# Reading a binding surface, one mutant at a time

The target is a putative sirohydrochlorin cobaltochelatase from Veillonellaceae, possibly one domain of it. The covered surface includes a helix rich in positive side chains, a second helix with nonpolar patches, and loops bearing histidines and exposed backbone. The starting binder, a 91-residue miniprotein, meets it with two helices and an acidic tail.

Target sequence: MNIIKETRLGVKTYGKAIYPTKDAILVLSFGTTYEHTKKVTIDSIVQDIQHRYADTKVVLAFSSRIIVKRLRQKGIDILSPEEALDQLQAEGYTRVVMVSLDIIPGIEYTYKMALLEAYKQAFTQITLSTPLLYWMGQSACRDDVKLFIEALESQFLSYSDKTAILLMAHGTNHPANAYYAVIQAKLDELTTRPVFIYSIEGWPELQDIIPKLVKLKITDIVLIPMMLVAGDHAHNDMASENEGSHLHLLKAAGFTVHTYMHGLGENAAIRKLFVEHTVEAVKHGGEI

Starting binder: MSFDFYSDDEYEEFVKEIKEEFEEEIEEYEEELEENGDDDDDDEDILDEFMEALKEIEKSGDPSTKLVLLEYLLQQLRDFADDDDDDEEFF

Predicted structure:
Amino acid sequence: MNIIKETRLGVKTYGKAIYPTKDAILVLSFGTTYEHTKKVTIDSIVQDIQHRYADTKVVLAFSSRIIVKRLRQKGIDILSPEEALDQLQAEGYTRVVMVSLDIIPGIEYTYKMALLEAYKQAFTQITLSTPLLYWMGQSACRDDVKLFIEALESQFLSYSDKTAILLMAHGTNHPANAYYAVIQAKLDELTTRPVFIYSIEGWPELQDIIPKLVKLKITDIVLIPMMLVAGDHAHNDMASENEGSHLHLLKAAGFTVHTYMHGLGENAAIRKLFVEHTVEAVKHGGEI
Amino acid sequence: MSFDFYSDDEYEEFVKEIKEEFEEEIEEYEEELEENGDDDDDDEDILDEFMEALKEIEKSGDPSTKLVLLEYLLQQLRDFADDDDDDEEFF
């Protein structure tokens, strides 16, 4: 008899642990081919999770087929999520906790929900964590957005409180793009510092923010990626010297512009939040 | 997919449509490679990976789950085919 344990807390579990269990944690990231970037972000989160669960198998998989293929062509063997789950099943693991490294519950998280569904009978129990930003404090739920903003503030410390912080998100055509509006609303409530979120492919865009900066008479800007890793988008779209970059566009508009070339995964306070989401998912499936 | 807006039959029809789009995208890209005389490079290996992934997804029994997996795979293929997919590090 299966006990389907889907809670209003966002964590979803299929099945019930039958002790003794053989436990694994599967960390799921979109991925990157940039070795140093991976080391200081994704691998650091994996290490923090492994430290918390010293006796548990922790496996990393990348959901981008292209990135997995390119890494294999370089002799680096990172599994796809399906390959990792199949291998865990073949090795006799009975309880699997899938950990999303997603920021918002967008297309990538929807894929992980579908992956969970596809493997719901492959293990005695399988669980999926929530993304970094899931709850927003409604009806006494946890306020992930506030916790995120508090963790993020350490990245602002070296800048004047008159310097505008521009957080560059990827953006998405998924309805979870609305999370950027929630982040902005909570930033406006929590700080007097001029902090604005914008996106490459969503709403708001950089052009939506520029009039606000002009109205506030901002002169100095810091561009900060609101992404797990500071990779291609940070180097090419945000910070390159090419005329199309956000750096160049803002300089041409008359601002003094600085760049913060570090992803969210380099921030220890952010990594701690991912560990807490992992702990939540592990506990949701039952006692250790 | 906490709600079933469609029947299983309707989801299977959407799956069929997405598979057709996927196969058309592969075929179009293969034709481009043949026209350029460059059909034995890393691009062919990547296209083979997409076709293998399609076969893996077809093994899922639940049509609404299959649809989500195929939609995500098609998005990745289109990003690759448009030459604007790179190392992705966003989420």
């Amino acid at each position: 008899m299966n006990i389907i344990k889907e809670t209003r807390l966002g964590v979803k579990t299929y099945g019930k642990a039958i002790y003794p269990t053989k436990d694994a944690i599967l960390v799921l990231s979109f991925g990157t081919t940039y070795e140093h970037t991976k080391k200081v972000t994704i691998d650091s989160i994996v290490q923090d999770i492994q430290h918390r669960y010293a006796d548990t198998k922790v496996v990393l998989a990348f959901s981008s087929r292209i990135i997995v293929k390119r890494l294999r062509q370089k002799g680096i063997d990172i599994l796809s999520p399906e390959e990792a789950l199949d291998q865990l099943q073949a090795e006799g693991y009975t309880r699997v906790v899938m950990v999303s490294l997603d920021i918002i519950p967008g297309i990538e998280y929807t894929y992980k929900m579908a992956l969970l569904e596809a493997y719901k009978q492959a293990f005695t129990q399988i669980t999926l964590s929530t993304p970094l930003l899931y709850w927003m404090g409604q009806s006494a739920c946890r306020d992930d957005v506030k916790l995120f903003i508090e963790a993020l503030e350490s990245q602002f410390l070296s800048y004047s409180d008159k310097t505008a912080i521009l957080l560059m998100a990827h953006g998405t055509n998924h309805p979870a793009n609305a999370y950027y509006a929630v982040i902005q609303a909570k930033l406006d409530e929590l700080t007097t510092r001029p902090v604005f979120i914008y996106s490459i492919e969503g709403w708001p865009e950089l052009q939506d923010i520029i009039p606000k900066l002009v109205k506030l008479k901002i002169t100095d800007i810091v561009l900060i990626p609101m992404m797990l890793v500071a990779g291609d988008h940070a180097h090419n779209d945000m910070a390159s010297e090419n005329e199309g970059s956000h750096l160049h566009l803002l300089k041409a508009a008359g601002f003094t512009v600085h760049t913060y070339m570090h992803g969210l995964g380099e921030n220890a306070a952010i990594r701690k939040l991912f560990v807490e989401h992992t702990v939540e998912a592990v506990k949701h499936g039952g006692e250790i | 997919m906490s709600f079933d807006f469609y029947s299983d039959d309707e989801y299977e029809e959407f799956v069929k449509e997405i598979k057709e789009e996927f196969e058309e995208e592969i075929e179009e890209y293969e034709e481009e490679l043949e026209e350029n005389g460059d059909d034995d490079d890393d691009d062919e290996d990547i296209l083979d990976e997409f076709m293998e992934a399609l076969k893996e997804i077809e093994k899922s029994g639940d049509p609404s789950t299959k649809l989500v997996l195929l939609e995500y795979l098609l998005q990745q293929l289109r990003d690759f085919a448009d030459d604007d997919d790179d190392d992705e590090e966003f989420f």

All the structures and binding outcomes here are computed, and none is measured. Changed positions always belong to the binder, and each mutant is built from and compared with the best design so far.

## 1. Positions 45, 50 and 72

What follows from D to S at position 45, F to W at 50 and Y to F at 72? D45 grazes target K69 and Q73, and F50 rests on target I66. Y72 hydrogen-bonds to target S63 and lies against I107, E108 and Y111.

The result is a predicted loss, with no reliable pose. The missing hydroxyl or the bulky tryptophan could be responsible, but the changes cannot be separated.

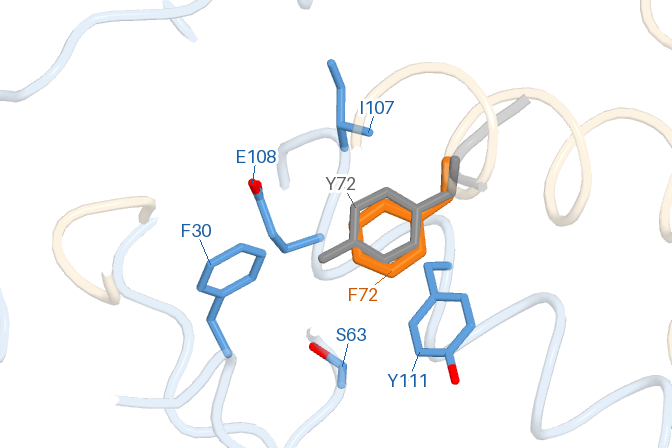
Y to F at position 72, old side chain gray and new orange, with target F30, S63, I107, E108 and Y111 in blue. Each close-up shows one of several predicted models, with close polar atoms joined by dashes; a bond that most other predictions lack is treated as absent in the text.

## 2. Positions 49, 76 and 91

How does the binder fare with E to R at position 49, Q to R at 76 and F to K at 91? E49 forms a salt bridge with target R65, Q76 hydrogen-bonds to that arginine's backbone, and F91 brushes target D102, I103 and I104.

Predicted affinity falls, and the binder's placement is uncertain. Two new arginines near target R65 plausibly repel it.

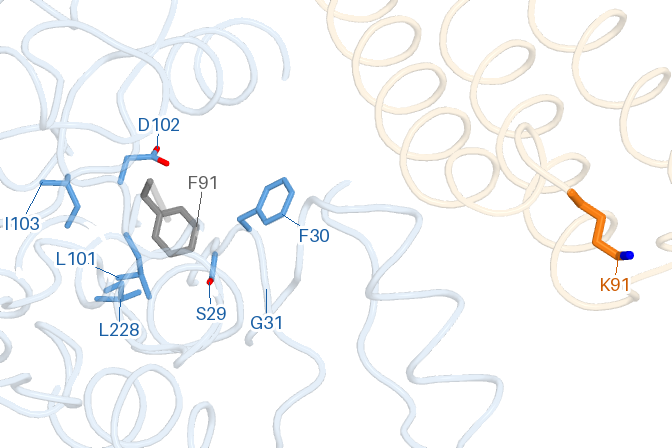
F to K at position 91, overlaid on the earlier pose, near target F30, D102 and I103.

## 3. Positions 50 and 91

What about F to L at position 50 with F to Q at 91? The first ring sits on target I66, while the second skims target D102, I103 and I104.

This mutant is predicted to bind more tightly, and both changes stay. L50 only grazes target R65 and I66, while binder I46 now packs against I66. Q91 lightly reaches further target residues, including E108, H170 and Y180. An amide may suit that partly polar pocket, though either change could explain the gain.

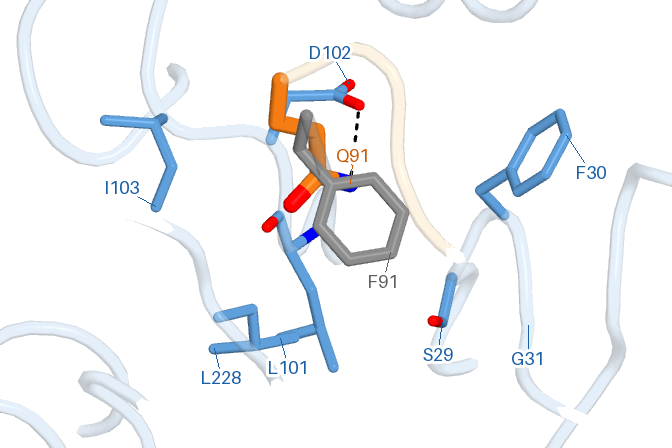
F to Q at position 91, with target F30, D102 and I103.

## 4. Position 89

What does E to G at position 89 do? The glutamate currently leans on target F30.

It brings a predicted gain and is kept. Glycine makes only faint contact with target F30, E108 and H170. Shedding a charge beside an aromatic ring, or freeing the backbone, may help the tail settle.

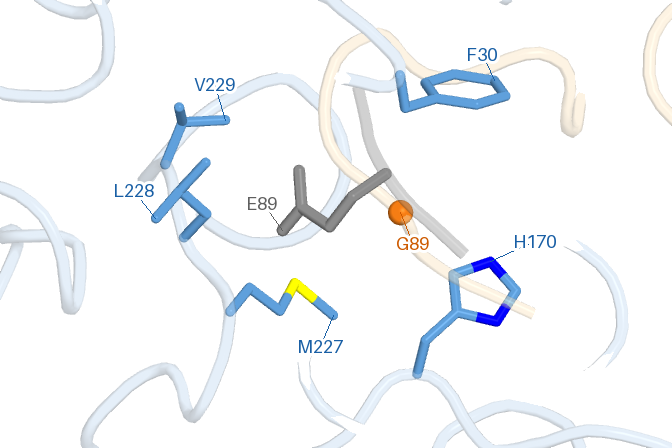
E to G at position 89, with target F30, H170 and M227.

## 5. Position 45

Does D to N at position 45 matter? The aspartate hydrogen-bonds to target Q73.

Predicted affinity is about level, so D45 stays. Asparagine merely brushes target K69 and Q73, suggesting that neither the charge nor the bond contributes much.

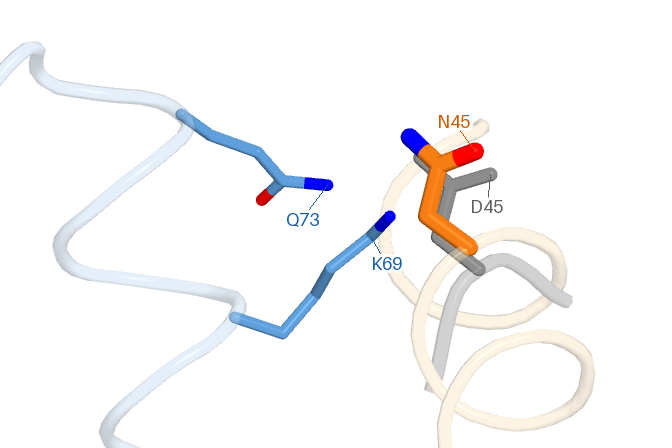
D to N at position 45, with target K69 and Q73.

## 6. Position 86

How does the same change, D to N, work at position 86? This aspartate rests on target H233 and hydrogen-bonds to it.

Predicted affinity rises, and the change is carried forward. N86 packs against target F30, and binder E88 gains a hydrogen bond to the backbone of target A234. One less negative charge may ease the acidic tail's fit near target D232.

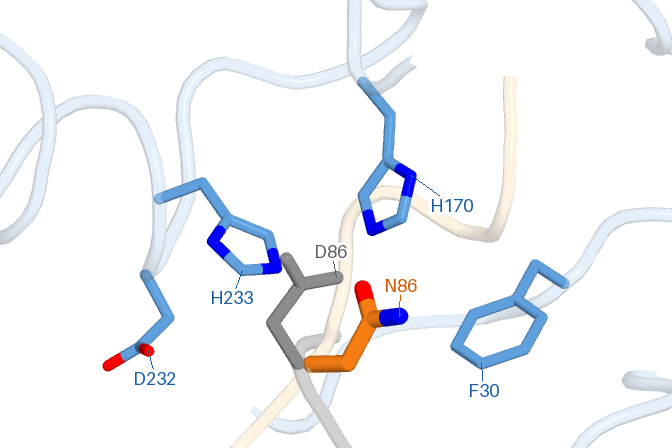
D to N at position 86, with target F30, H170, D232 and H233.

## 7. Positions 53 and 56

What happens with A to D at position 53 and E to K at 56? Both meet target R65, the alanine by packing and the glutamate through a salt bridge.

The mutant is predicted to bind more weakly. D53 forms its own bridge to R65, but K56 finds no lasting partner and binder E49 loses its bridge. One new pairing apparently does not repay the two lost.

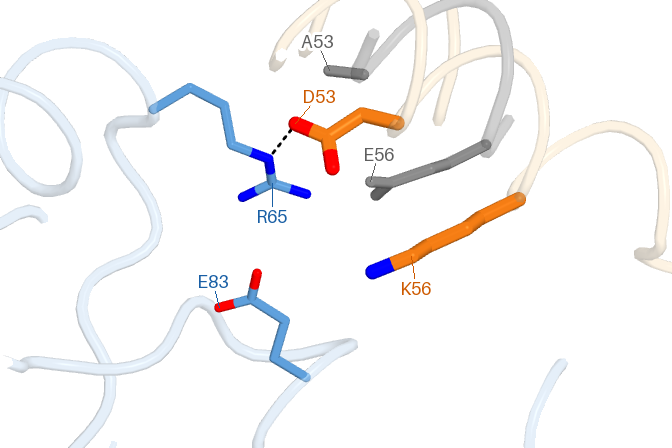
A to D at position 53 and E to K at 56, with target R65 and E83.

## 8. Positions 76 and 85

What comes of Q to H at position 76 and D to H at 85? Q76 bonds to the backbone of target R65. D85 pairs with target R70 but also sits near the like-charged D232.

Together they give a predicted loss. H76 lies against target F30, S64 and I66 without the backbone bond, and H85 loses the salt bridge. Either missing polar link might account for it.

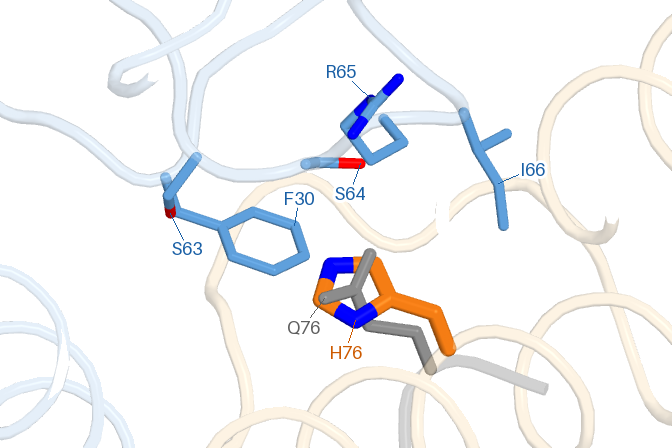
Q to H at position 76, with target F30, S63, S64, R65 and I66.

## 9. Position 91

How does Q to H at position 91 turn out? By now the glutamine is well enclosed, hydrogen-bonding to target D102 and E108 and the backbone of I103 and I104. Its own backbone bonds to target H170 and Y180.

Predicted affinity drops. Histidine retains only packing on target I104, probably because a rigid ring cannot reproduce the flexible amide's hydrogen bonds.

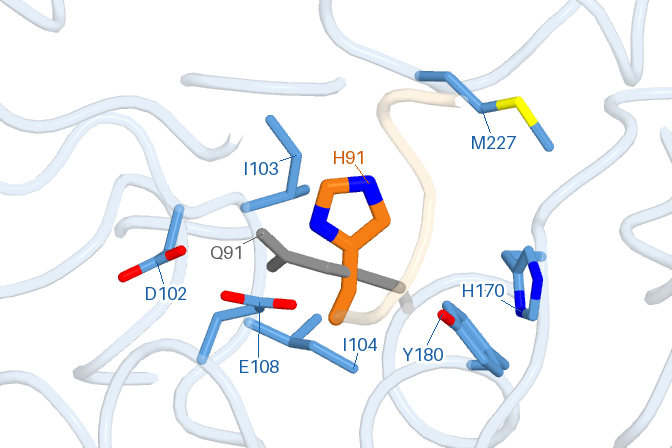
Q to H at position 91, with target D102, I103, I104, E108, H170 and Y180.

## 10. Positions 65, 84 and 88

What is the effect of T to F at position 65, D to N at 84 and E to L at 88? T65 touches target A114. D84 bonds to target H233, near the acidic E201 and D232. E88 nestles into that target loop, bonding to the backbone of G231, H233 and A234.

The outcome is a predicted loss. F65 adds contact with target A118, N84 has no stable partner, and L88 only skims the surface. Leucine's inability to accept those hydrogen bonds is a likely cause, though it is not tested alone.

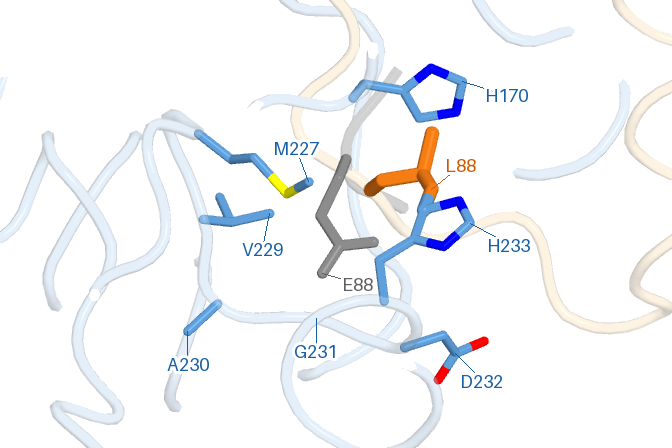
E to L at position 88, with target M227, V229, G231, D232 and H233.

## 11. Positions 42, 62 and 84

What if D to N at position 84 comes with D to E at 42 and D to N at 62? D84 still bonds to target H233 near E201 and D232. D42 grazes target Q73, and D62 has no persistent contact.

This combination is predicted to bind more tightly, and all three changes stay. E42, N62 and N84 lightly touch target Q73, E117 and R70, respectively. New contacts explain little, so reduced repulsion from the target's acids is a reasonable guess.

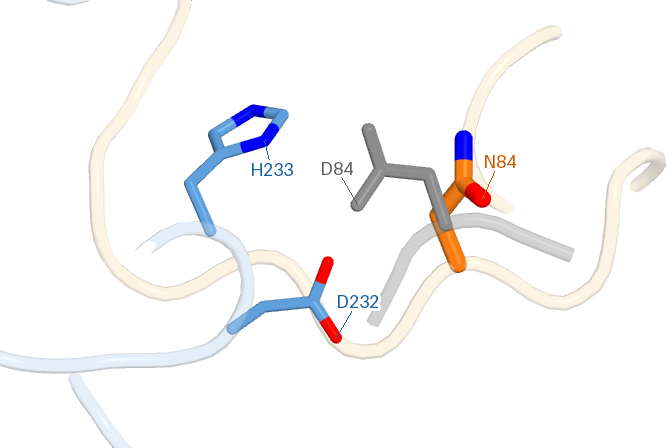
D to N at position 84, with target D232 and H233.

## 12. Positions 42 and 80

Where do E to R at position 42 and F to D at 80 lead? E42 is at the fringe by target Q73, and F80 covers target I66.

Predicted affinity falls sharply, even though D80 still touches I66 and forms a salt bridge with target R70. Replacing nonpolar cover with a charge is probably costly, and R42, which grazes R70, may add repulsion.

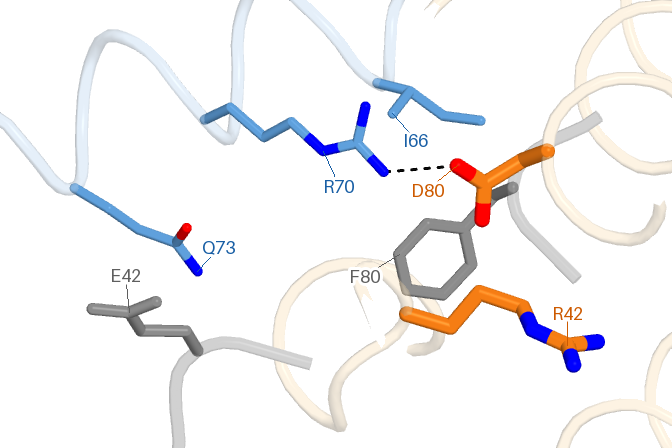
F to D at position 80 and E to R at 42, with target I66, R70 and Q73.

## 13. Positions 50, 68 and 87

How about L to Y at position 50, V to L at 68 and D to F at 87? L50 brushes target R65 and I66, and V68 fits against target T110 and A114. D87 hydrogen-bonds to target T32 and the backbone of D232.

The predicted loss is large, and no dependable pose emerges. All three side chains grow, and phenylalanine cannot make aspartate's bonds, so crowding or lost polar anchoring could be to blame.

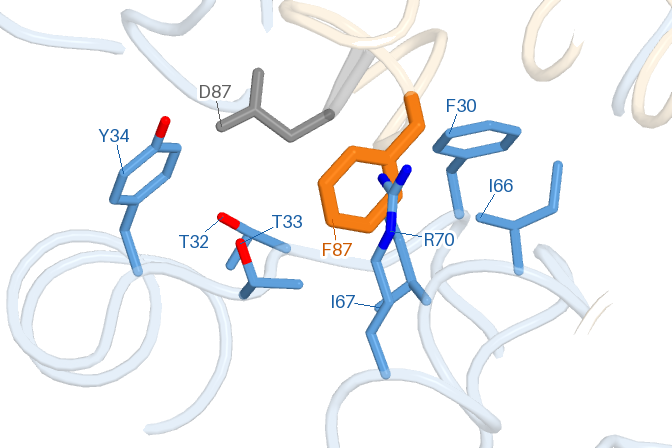
D to F at position 87, overlaid on the earlier pose, near target F30, T32, T33 and Y34.

## 14. Position 76

What does Q to E at position 76 bring? The glutamine bonds to the backbone of target S63 and R65.

The mutant is predicted to bind more weakly. E76 keeps the R65 bond and gains one to target S64, but loses the S63 link. Glutamine can both donate and accept hydrogen bonds, which may suit this backbone better than a charged acceptor.

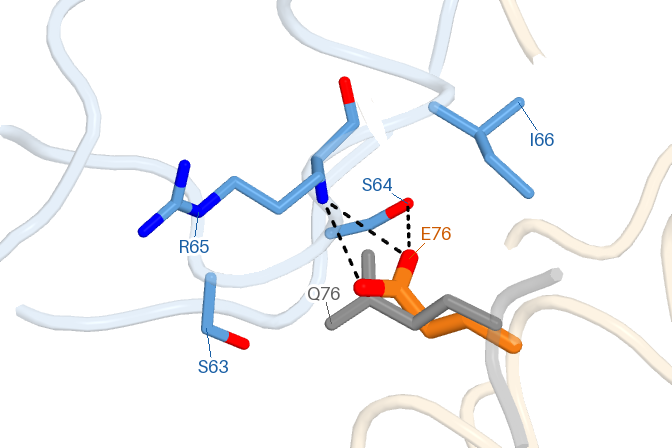
Q to E at position 76, with target S63, S64, R65 and I66.

## 15. Positions 65 and 75

What results from T to V at position 65 and Q to D at 75? T65 lies on target A114 and A118, while Q75 scarcely reaches target I107.

Predicted affinity is essentially unchanged, and neither change is kept. V65 rests on target A114 and E117, and D75 remains marginal. Valine's similar size and the light contact at 75 probably explain the tolerance.

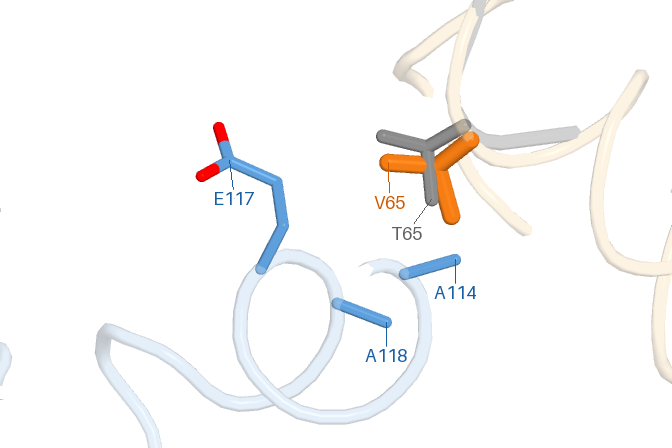
T to V at position 65, with target A114, E117 and A118.

## 16. Position 80

What happens with F to L at position 80? The ring packs against target I66.

Predicted affinity falls. Leucine only grazes target I66 and R70, and binder Q76 loses its bond to the backbone of target S63. Being nonpolar seems insufficient here without the ring's reach.

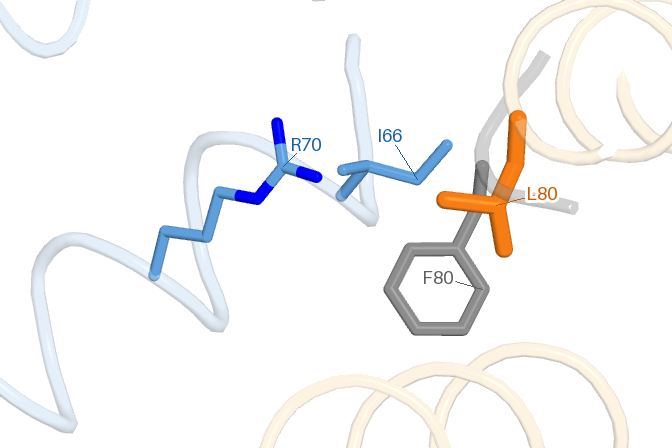
F to L at position 80, with target I66 and R70.

## What this target wants

The best design is mutant 11, which carries E42, L50, N62, N84, N86, G89 and Q91. It is predicted to bind far more tightly than the start, with a confidently modelled interface.

Final binder: MSFDFYSDDEYEEFVKEIKEEFEEEIEEYEEELEENGDDDDEDEDILDELMEALKEIEKSGNPSTKLVLLEYLLQQLRDFADDNDNDEGFQ

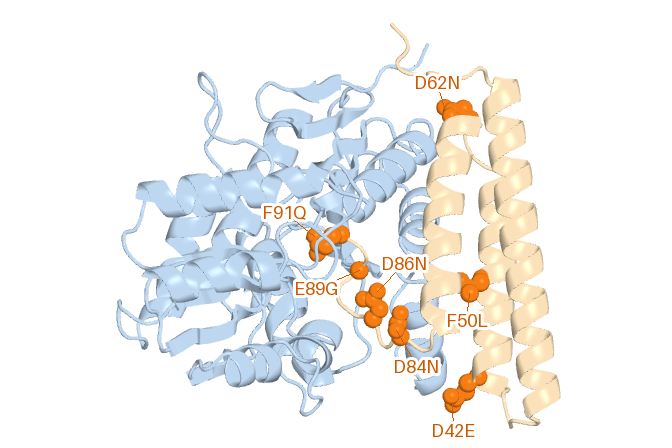
The final complex, with the target pale blue, the binder pale orange and side chains that differ from the start as orange spheres.

Along the binder's helices, the predictions favor acids at 49 and 56 around target R65, a neutral amide at 76 for the nearby backbone, and phenylalanine at 80 over target I66, which binder I46 also covers. Binder T65, V68, L69 and Y72 pack against the target helix bearing Y111 and A114, with Y72 adding hydrogen bonds, though their individual contributions are not isolated.

In the tail, the predictions favor asparagine at 86, glycine at 89 and glutamine at 91, with F90 against target F30 and I107. They support trimming surplus negative charge while keeping D87 and E88, which bond to the target's backbone.

They weigh against histidine at 91, glutamate at 76 and leucine at 80. Less certainly, because the changes come in groups, they discourage positive charges near target R65 and R70, larger rings at 50, and nonpolar replacements at 87 and 88.